Interviewer: The target is the bacterial transcriptional repressor NrdR.

Target sequence: MRCPKCSSTETKVIDSRVGKSETSIRRRRECLSCEYRFTTIEEVLRENLRVIKMDQSREDFDRSKMLKGIRKAIEGRPVEMERIDMMIADIVDCLQKEFFDEIPSRAIGEEIMNRLKQIDQIAYVRFAIAYKDIRDIAELEQEISVLNQ

Starting minibinder: NSNGPLEIEFPDGRRFPRRDRRNLRILIARFEEALRELKEMEERGEMTPEDRARQRRYEAILAFLRYELSQ

A model of the two together, with the target as the first chain:
Amino acid sequence: MRCPKCSSTETKVIDSRVGKSETSIRRRRECLSCEYRFTTIEEVLRENLRVIKMDQSREDFDRSKMLKGIRKAIEGRPVEMERIDMMIADIVDCLQKEFFDEIPSRAIGEEIMNRLKQIDQIAYVRFAIAYKDIRDIAELEQEISVLNQ
Amino acid sequence: NSNGPLEIEFPDGRRFPRRDRRNLRILIARFEEALRELKEMEERGEMTPEDRARQRRYEAILAFLRYELSQ
Repeated sequence: MRCPKCSSTETKVIDSRVGKSETSIRRRRECLSCEYRFTTIEEVLRENLRVIKMDQSREDFDRSKMLKGIRKAIEGRPVEMERIDMMIADIVDCLQKEFFDEIPSRAIGEEIMNRLKQIDQIAYVRFAIAYKDIRDIAELEQEISVLNQ
Repeated sequence: NSNGPLEIEFPDGRRFPRRDRRNLRILIARFEEALRELKEMEERGEMTPEDRARQRRYEAILAFLRYELSQ
């Protein structure tokens, strides 16, 4: 694994954390040349995964779309990106076990929201407002009440 | 509109135009109106304890929304 600071390939793993389903591993690495520390994520790739959208159309699963949406919700929040990468890997594993090769888009959004509410309540509310297009008092109250149970 | 780089792409492929600022402004206005109505009820002595709890919740939500809009 190449150091992102000095490009050396001489690095060591100083910590590993296995994801909930054991199909993903977060590794903290240290460059032996410049002592820079960085994090890498290893996960099983799933090439046959489809998303079934609400209009019944299908598209290939694209985890970069999940990451982009989550990143906007956590902007300025004290949430480590490696934690988000591990969360995404765990979501995919859980959903694939439930739905196999065809995952409903609604299940993906719901799983993201469920995990965000455990990580950062502000990010949860931001994601919910955008994802559910919340514009009414009653809708927002419902989402916030979920945080208080 | 379309030159808003604030769209959030969701895993379902739906390009959800993320107008945090637009939705925040709409929500703020609606909570401000609701709080004005609650204040008028308070001035008439018509507030129940449940209405006061709702007023406190709306004030907290409004403060949150205003903070988010200011960022």

Designer: Every structure and binding outcome here is computed, and none is measured in an experiment.

Interviewer: What happens with Ile61 to Leu, in the binder's second helix?

Designer: Predicted affinity is essentially unchanged, so the starting design remains the reference, the best design so far. Either isomer lies against target Ile144, which suggests some freedom in side-chain shape.

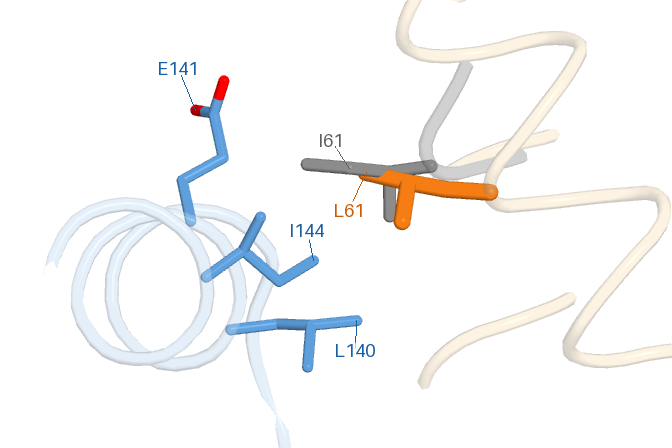
Ile61 to Leu, with the old side chain gray, the new one orange, and target Leu140, Glu141 and Ile144 blue. The close-ups each come from a single predicted structure, whose polar contacts are dashed; the text follows the consensus of the predictions, so the two can differ.

Interviewer: And Phe64 to Trp, a turn further along?

Designer: The mutant is level with the reference by the score and is not kept. The larger ring retains target Val125 and trades Ile122 for Ile129, while the binder shifts and loses some loop contacts.

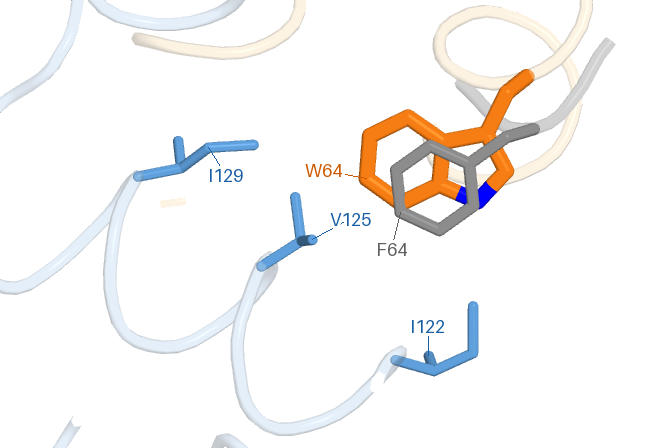
Phe64 to Trp, with target Ile122, Val125 and Ile129.

Interviewer: What about Arg18 to Trp, in the first helix?

Designer: It is less likely to bind, by the model. The arginine has no stable target contact and the mutant cannot be placed reliably, so the contacts offer no explanation.

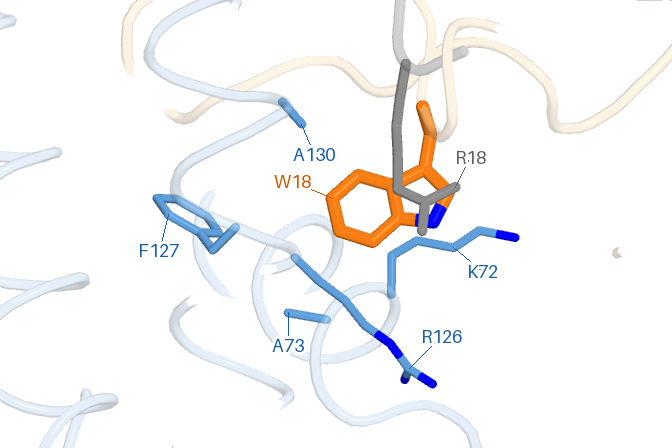
Arg18 to Trp, near target Lys72, Arg126 and Phe127.

Interviewer: How does Phe10 to Glu fare, in the binder's N-terminal loop?

Designer: Predicted affinity increases greatly, and this becomes the reference. The ring had rested against target Phe127, Ala130 and Tyr131, whereas glutamate only grazes Lys72. The binder shifts, bringing its Glu7 against target Lys65 and letting its Arg19 hydrogen-bond to the backbone of target Ala130. The benefit may come from this rearrangement more than from glutamate's own contact.

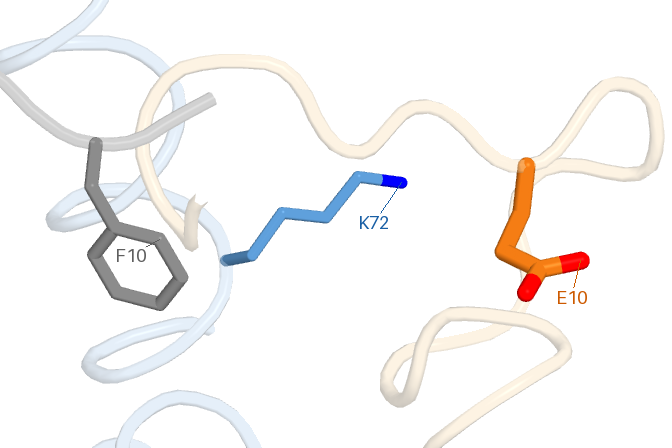
Phe10 to Glu beside target Lys72, with the old binder laid onto the new pose.

Interviewer: What does Ile26 to Met do in the first helix?

Designer: The modelled interface deteriorates sharply. Isoleucine sits against target Arg135, and with methionine no dependable arrangement emerges. Perhaps the branched side chain supports the arginine's hydrocarbon stem better than a flexible one.

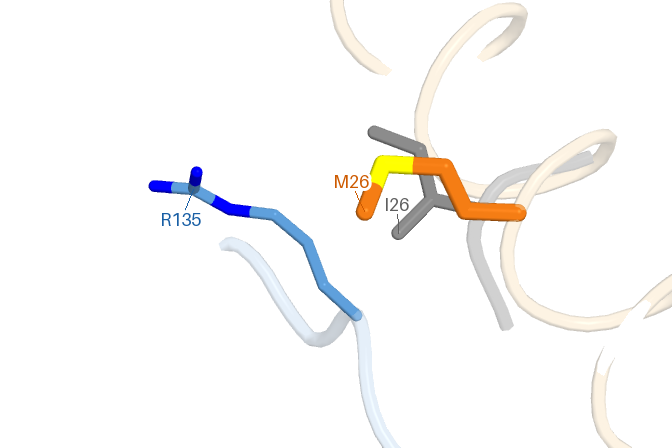
Ile26 to Met, with target Arg135.

Interviewer: And next door, Leu27 to Ala?

Designer: The calculation strongly disfavors it. Leucine nestles among target Ile134, Arg135, Asp136 and Leu140; alanine holds none of them, and the binder sits differently. A methyl group is probably too small to anchor the helix here.

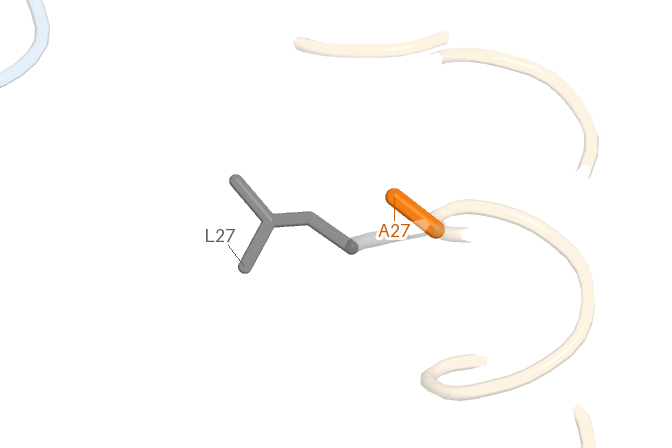
Leu27 to Ala, with the old binder laid onto the new pose.

Interviewer: Suppose Ser2 to Tyr and Gly13 to Tyr in the loop come with Leu65 to Met in the second helix?

Designer: That mutant is far inferior by the score and has no reliable placement. Neither loop residue had a lasting target contact, while Leu65 met target Leu140. Losing glycine's flexibility or leucine's fit could matter, but the effects cannot be separated.

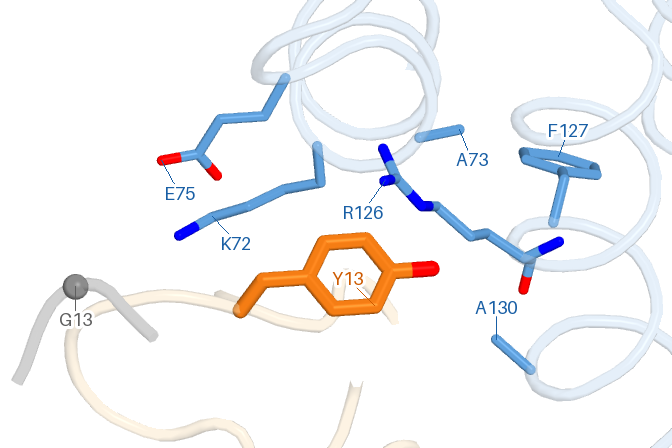
Gly13 to Tyr, with the mutant laid onto the earlier pose near target Lys72, Arg126 and Phe127.

Interviewer: What about Asp20 to Tyr, in the first helix?

Designer: The modelled interface improves greatly, making this the reference. Aspartate touched target Ala130; tyrosine lies against Arg126 and Ile129, plausibly covering their nonpolar surfaces with its ring. The binder also shifts, giving up some hydrogen bonds to the target backbone, while its Ile8 reaches target Tyr131 and its Phe16 reaches target Lys72 and Ala73.

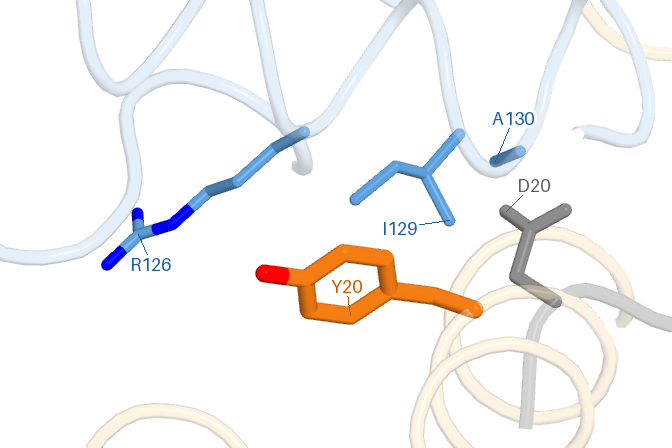
Asp20 to Tyr, with target Arg126, Ile129 and Ala130.

Interviewer: How about Asn3 to Tyr, Leu6 to Tyr and Leu27 to Pro together?

Designer: Predicted affinity decreases steeply, and the binder's position becomes uncertain. The loop residues had no firm contacts, but Leu27 was seated between target Ile129, Ile134 and Leu140. Proline tends to break helices and is the likeliest culprit, though it is not tested alone.

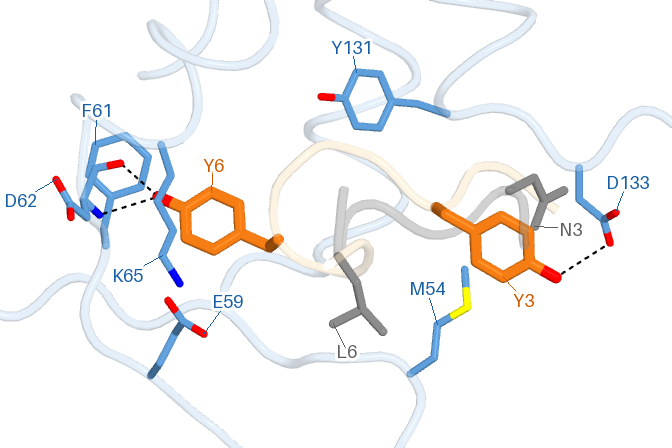
Leu6 to Tyr and Asn3 to Tyr, near target Met54, Phe61 and Tyr131.

Interviewer: What comes of Glu7 to Asp, in the loop?

Designer: The calculation has no real preference, so the reference stands. Glutamate only brushes target Tyr131, and the shorter acid makes similarly faint contact with Met54, Tyr131 and Lys132.

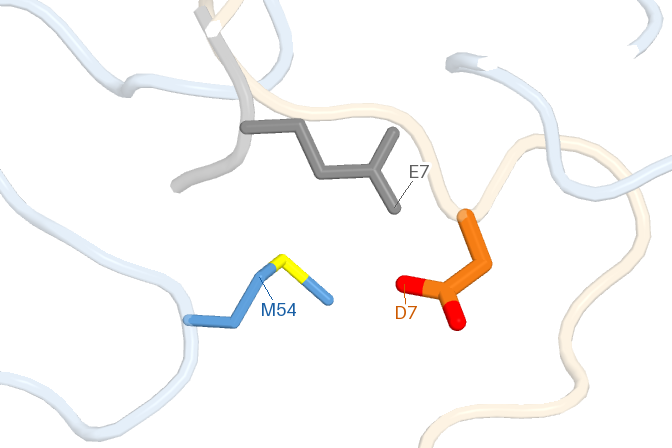
Glu7 to Asp beside target Met54, with the old binder laid onto the new pose.

Interviewer: And Glu9 to Phe, in the same loop?

Designer: It is about as likely to bind, by the model, and is not adopted. A salt bridge to target Lys53 gives way to packing against Lys65, Ile112, Phe127 and Tyr131, possibly an even trade.

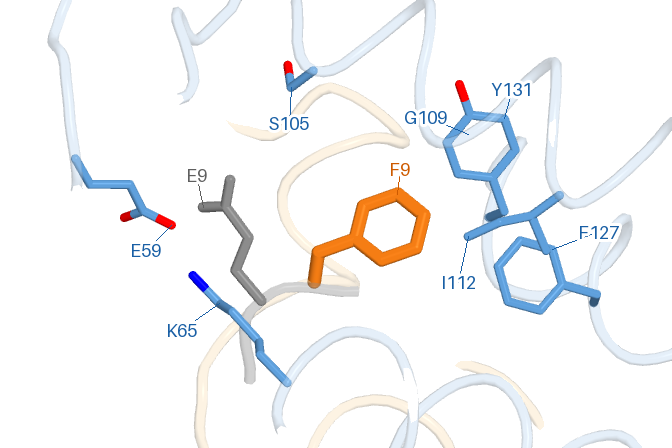
Glu9 to Phe, with target Lys65, Ile112, Phe127 and Tyr131.

Interviewer: What about Arg30 to Lys, in the first helix?

Designer: Predicted affinity holds steady, and the reference stays. Both cationic residues hydrogen-bond to the backbone of target Arg135 and touch Ile137. Lysine forms a salt bridge with target Asp136, where arginine simply leaned against it.

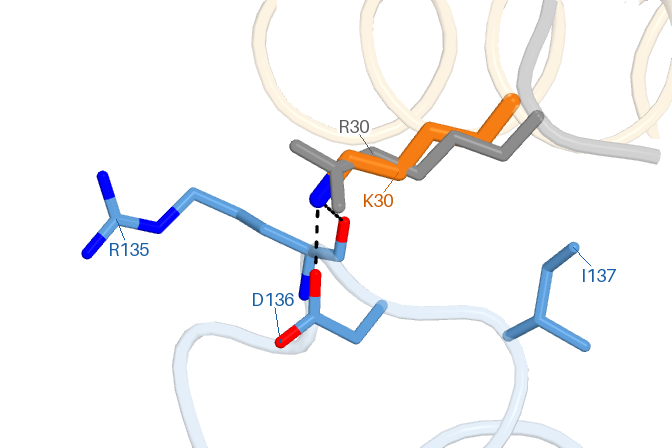
Arg30 to Lys, with target Arg135, Asp136 and Ile137.

Interviewer: What does the charge reversal Glu10 to Lys do?

Designer: By the score, very little, so glutamate stays. It only skims target Lys65, and lysine finds no regular partner. This suggests that the earlier gain came from removing phenylalanine rather than adding negative charge.

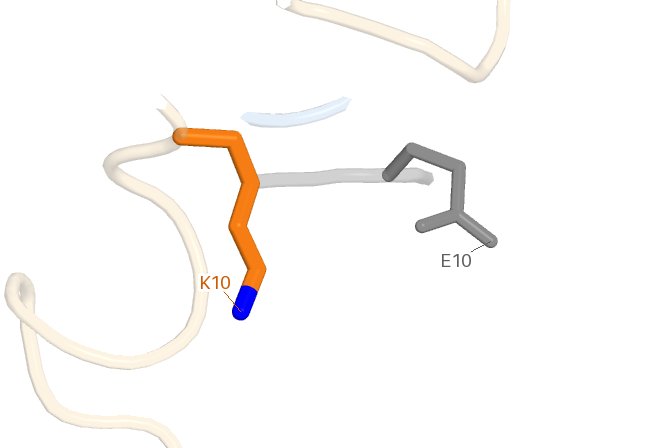
Glu10 to Lys, with the old binder laid onto the new pose.

Interviewer: And Glu9 to Thr?

Designer: The modelled interface is about as good, and the reference is unchanged. Threonine loses the salt bridge to target Lys53 without replacing it, so that bridge appears dispensable.

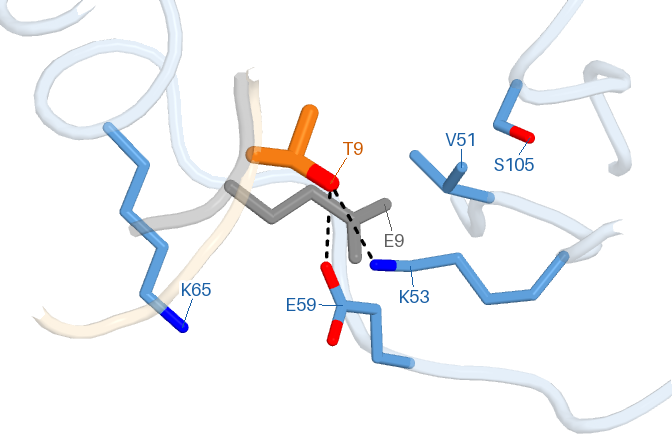
Glu9 to Thr, near target Val51, Lys53 and Lys65.

Interviewer: What if Pro5 to Trp is combined with Glu9 to Phe and Arg30 to Lys?

Designer: This mutant is superior by the score, and all three substitutions enter the reference. Proline hardly reached target Tyr131, whereas tryptophan lies against Met54, Arg106, Tyr131 and Lys132. Binder Phe9 now settles among target Val51, Phe61, Met66 and Ile108, and its backbone hydrogen-bonds to Lys53. Binder Lys30 preserves the bond to target Arg135, and binder Leu6 gains a backbone hydrogen bond with target Tyr131.

Since Phe9 and Lys30 were each neutral alone, the tryptophan or cooperation among the substitutions may be responsible; no mutant distinguishes these possibilities.

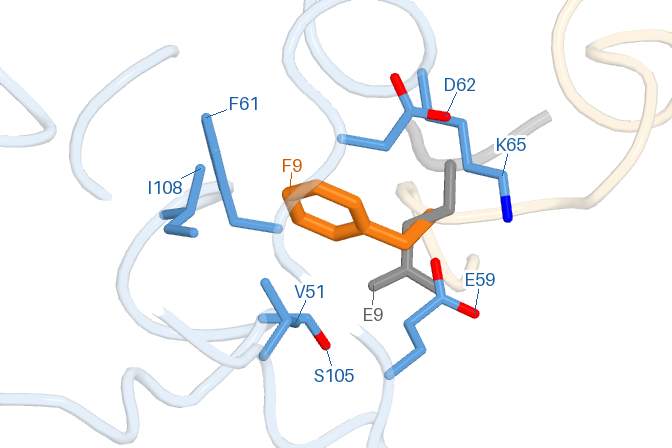
Glu9 to Phe, with target Val51, Phe61, Lys65, Ser105 and Ile108.

Interviewer: How do Ile8 to Val, Asp12 to His and Phe16 to Tyr fare together?

Designer: Predicted affinity decreases. In the loop, valine loses isoleucine's contacts with target Gly109, Phe127 and Tyr131, and histidine loses a marginal one with Lys68. In the first helix, tyrosine keeps target Lys72 and Ala130 but not Gly69 or Phe127. Reduced nonpolar packing is a plausible cause, although no single substitution can be blamed.

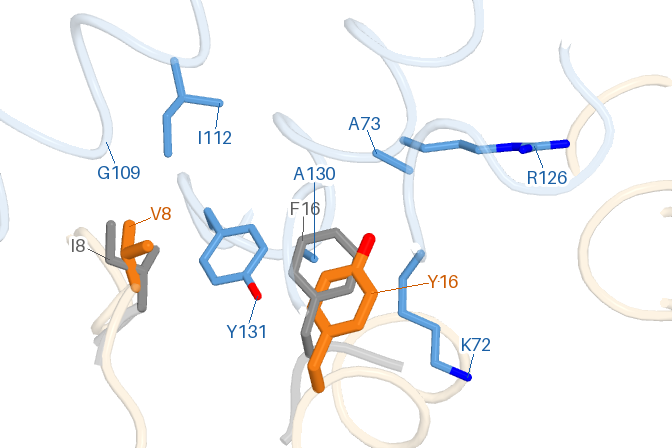
Phe16 to Tyr and Ile8 to Val, near target Lys72, Gly109, Ala130 and Tyr131.

Interviewer: What about Glu7 to His?

Designer: It is disfavored by the calculation. In this reference, glutamate rests on target Lys53 and hydrogen-bonds to Ser105 and the Met54 backbone. Histidine merely grazes target Tyr131, and binder Leu6 loses its backbone bond there. The acid seems to help position the loop now.

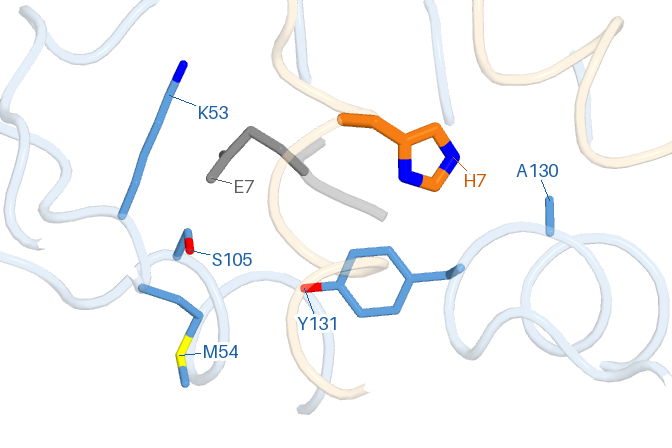
Glu7 to His, with target Lys53, Met54, Ser105 and Tyr131.

Interviewer: And Glu10 to Phe with Asn23 to Trp and Phe64 to Met?

Designer: The model finds it far less likely to bind and gives it no trustworthy placement. Binder Asn23, in the first helix, hydrogen-bonds to target Asp133 and the backbones of Ile129 and Ile134, which bulky tryptophan probably cannot reproduce. But the mutant also restores the disfavored Phe10 and removes the ring against target Ile122 and Val125, so the cause is unresolved.

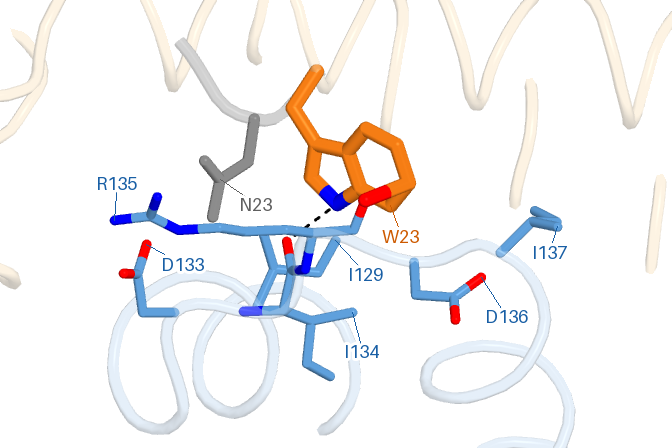
Asn23 to Trp, near target Ile129, Asp133, Ile134 and Arg135.

Interviewer: Which design is best overall?

Designer: The one carrying Pro5 to Trp, Glu9 to Phe, Phe10 to Glu, Asp20 to Tyr and Arg30 to Lys. It is far superior to the start by the score, and its interface is predicted with confidence.

Final sequence: NSNGWLEIFEPDGRRFPRRYRRNLRILIAKFEEALRELKEMEERGEMTPEDRARQRRYEAILAFLRYELSQ

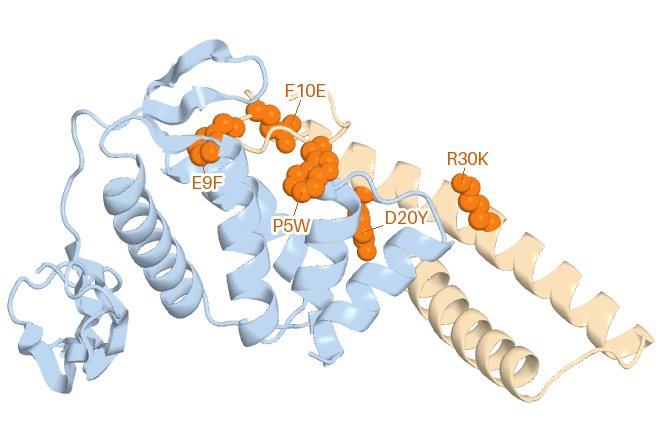
The final complex, with the target pale blue, the binder pale orange and side chains that differ from the start as orange spheres.

Interviewer: So what does this target want from a binder?

Designer: In the loop, the predictions favor nonpolar Trp5, Ile8 and Phe9 together, covering the target around Tyr131 and Phe61, with Glu7 supplying hydrogen bonds. Binder position 10 takes either glutamate or lysine.

In the first helix, they favor aromatic Tyr20 against target Arg126 and Ile129, branched Ile26 against Arg135, and Leu27 against Ile134 and Leu140. The binder's nonpolar Phe16 and small, polar Asn23 also look worth keeping, though that evidence comes from combined substitutions. Arginine or lysine serves at position 30. The second helix adds hydrophobic packing and salt bridges, and tolerates leucine at 61 or tryptophan at 64.

The predictions argue against phenylalanine at binder position 10, histidine at 7, tryptophan at 18, methionine at 26, and alanine or probably proline at 27.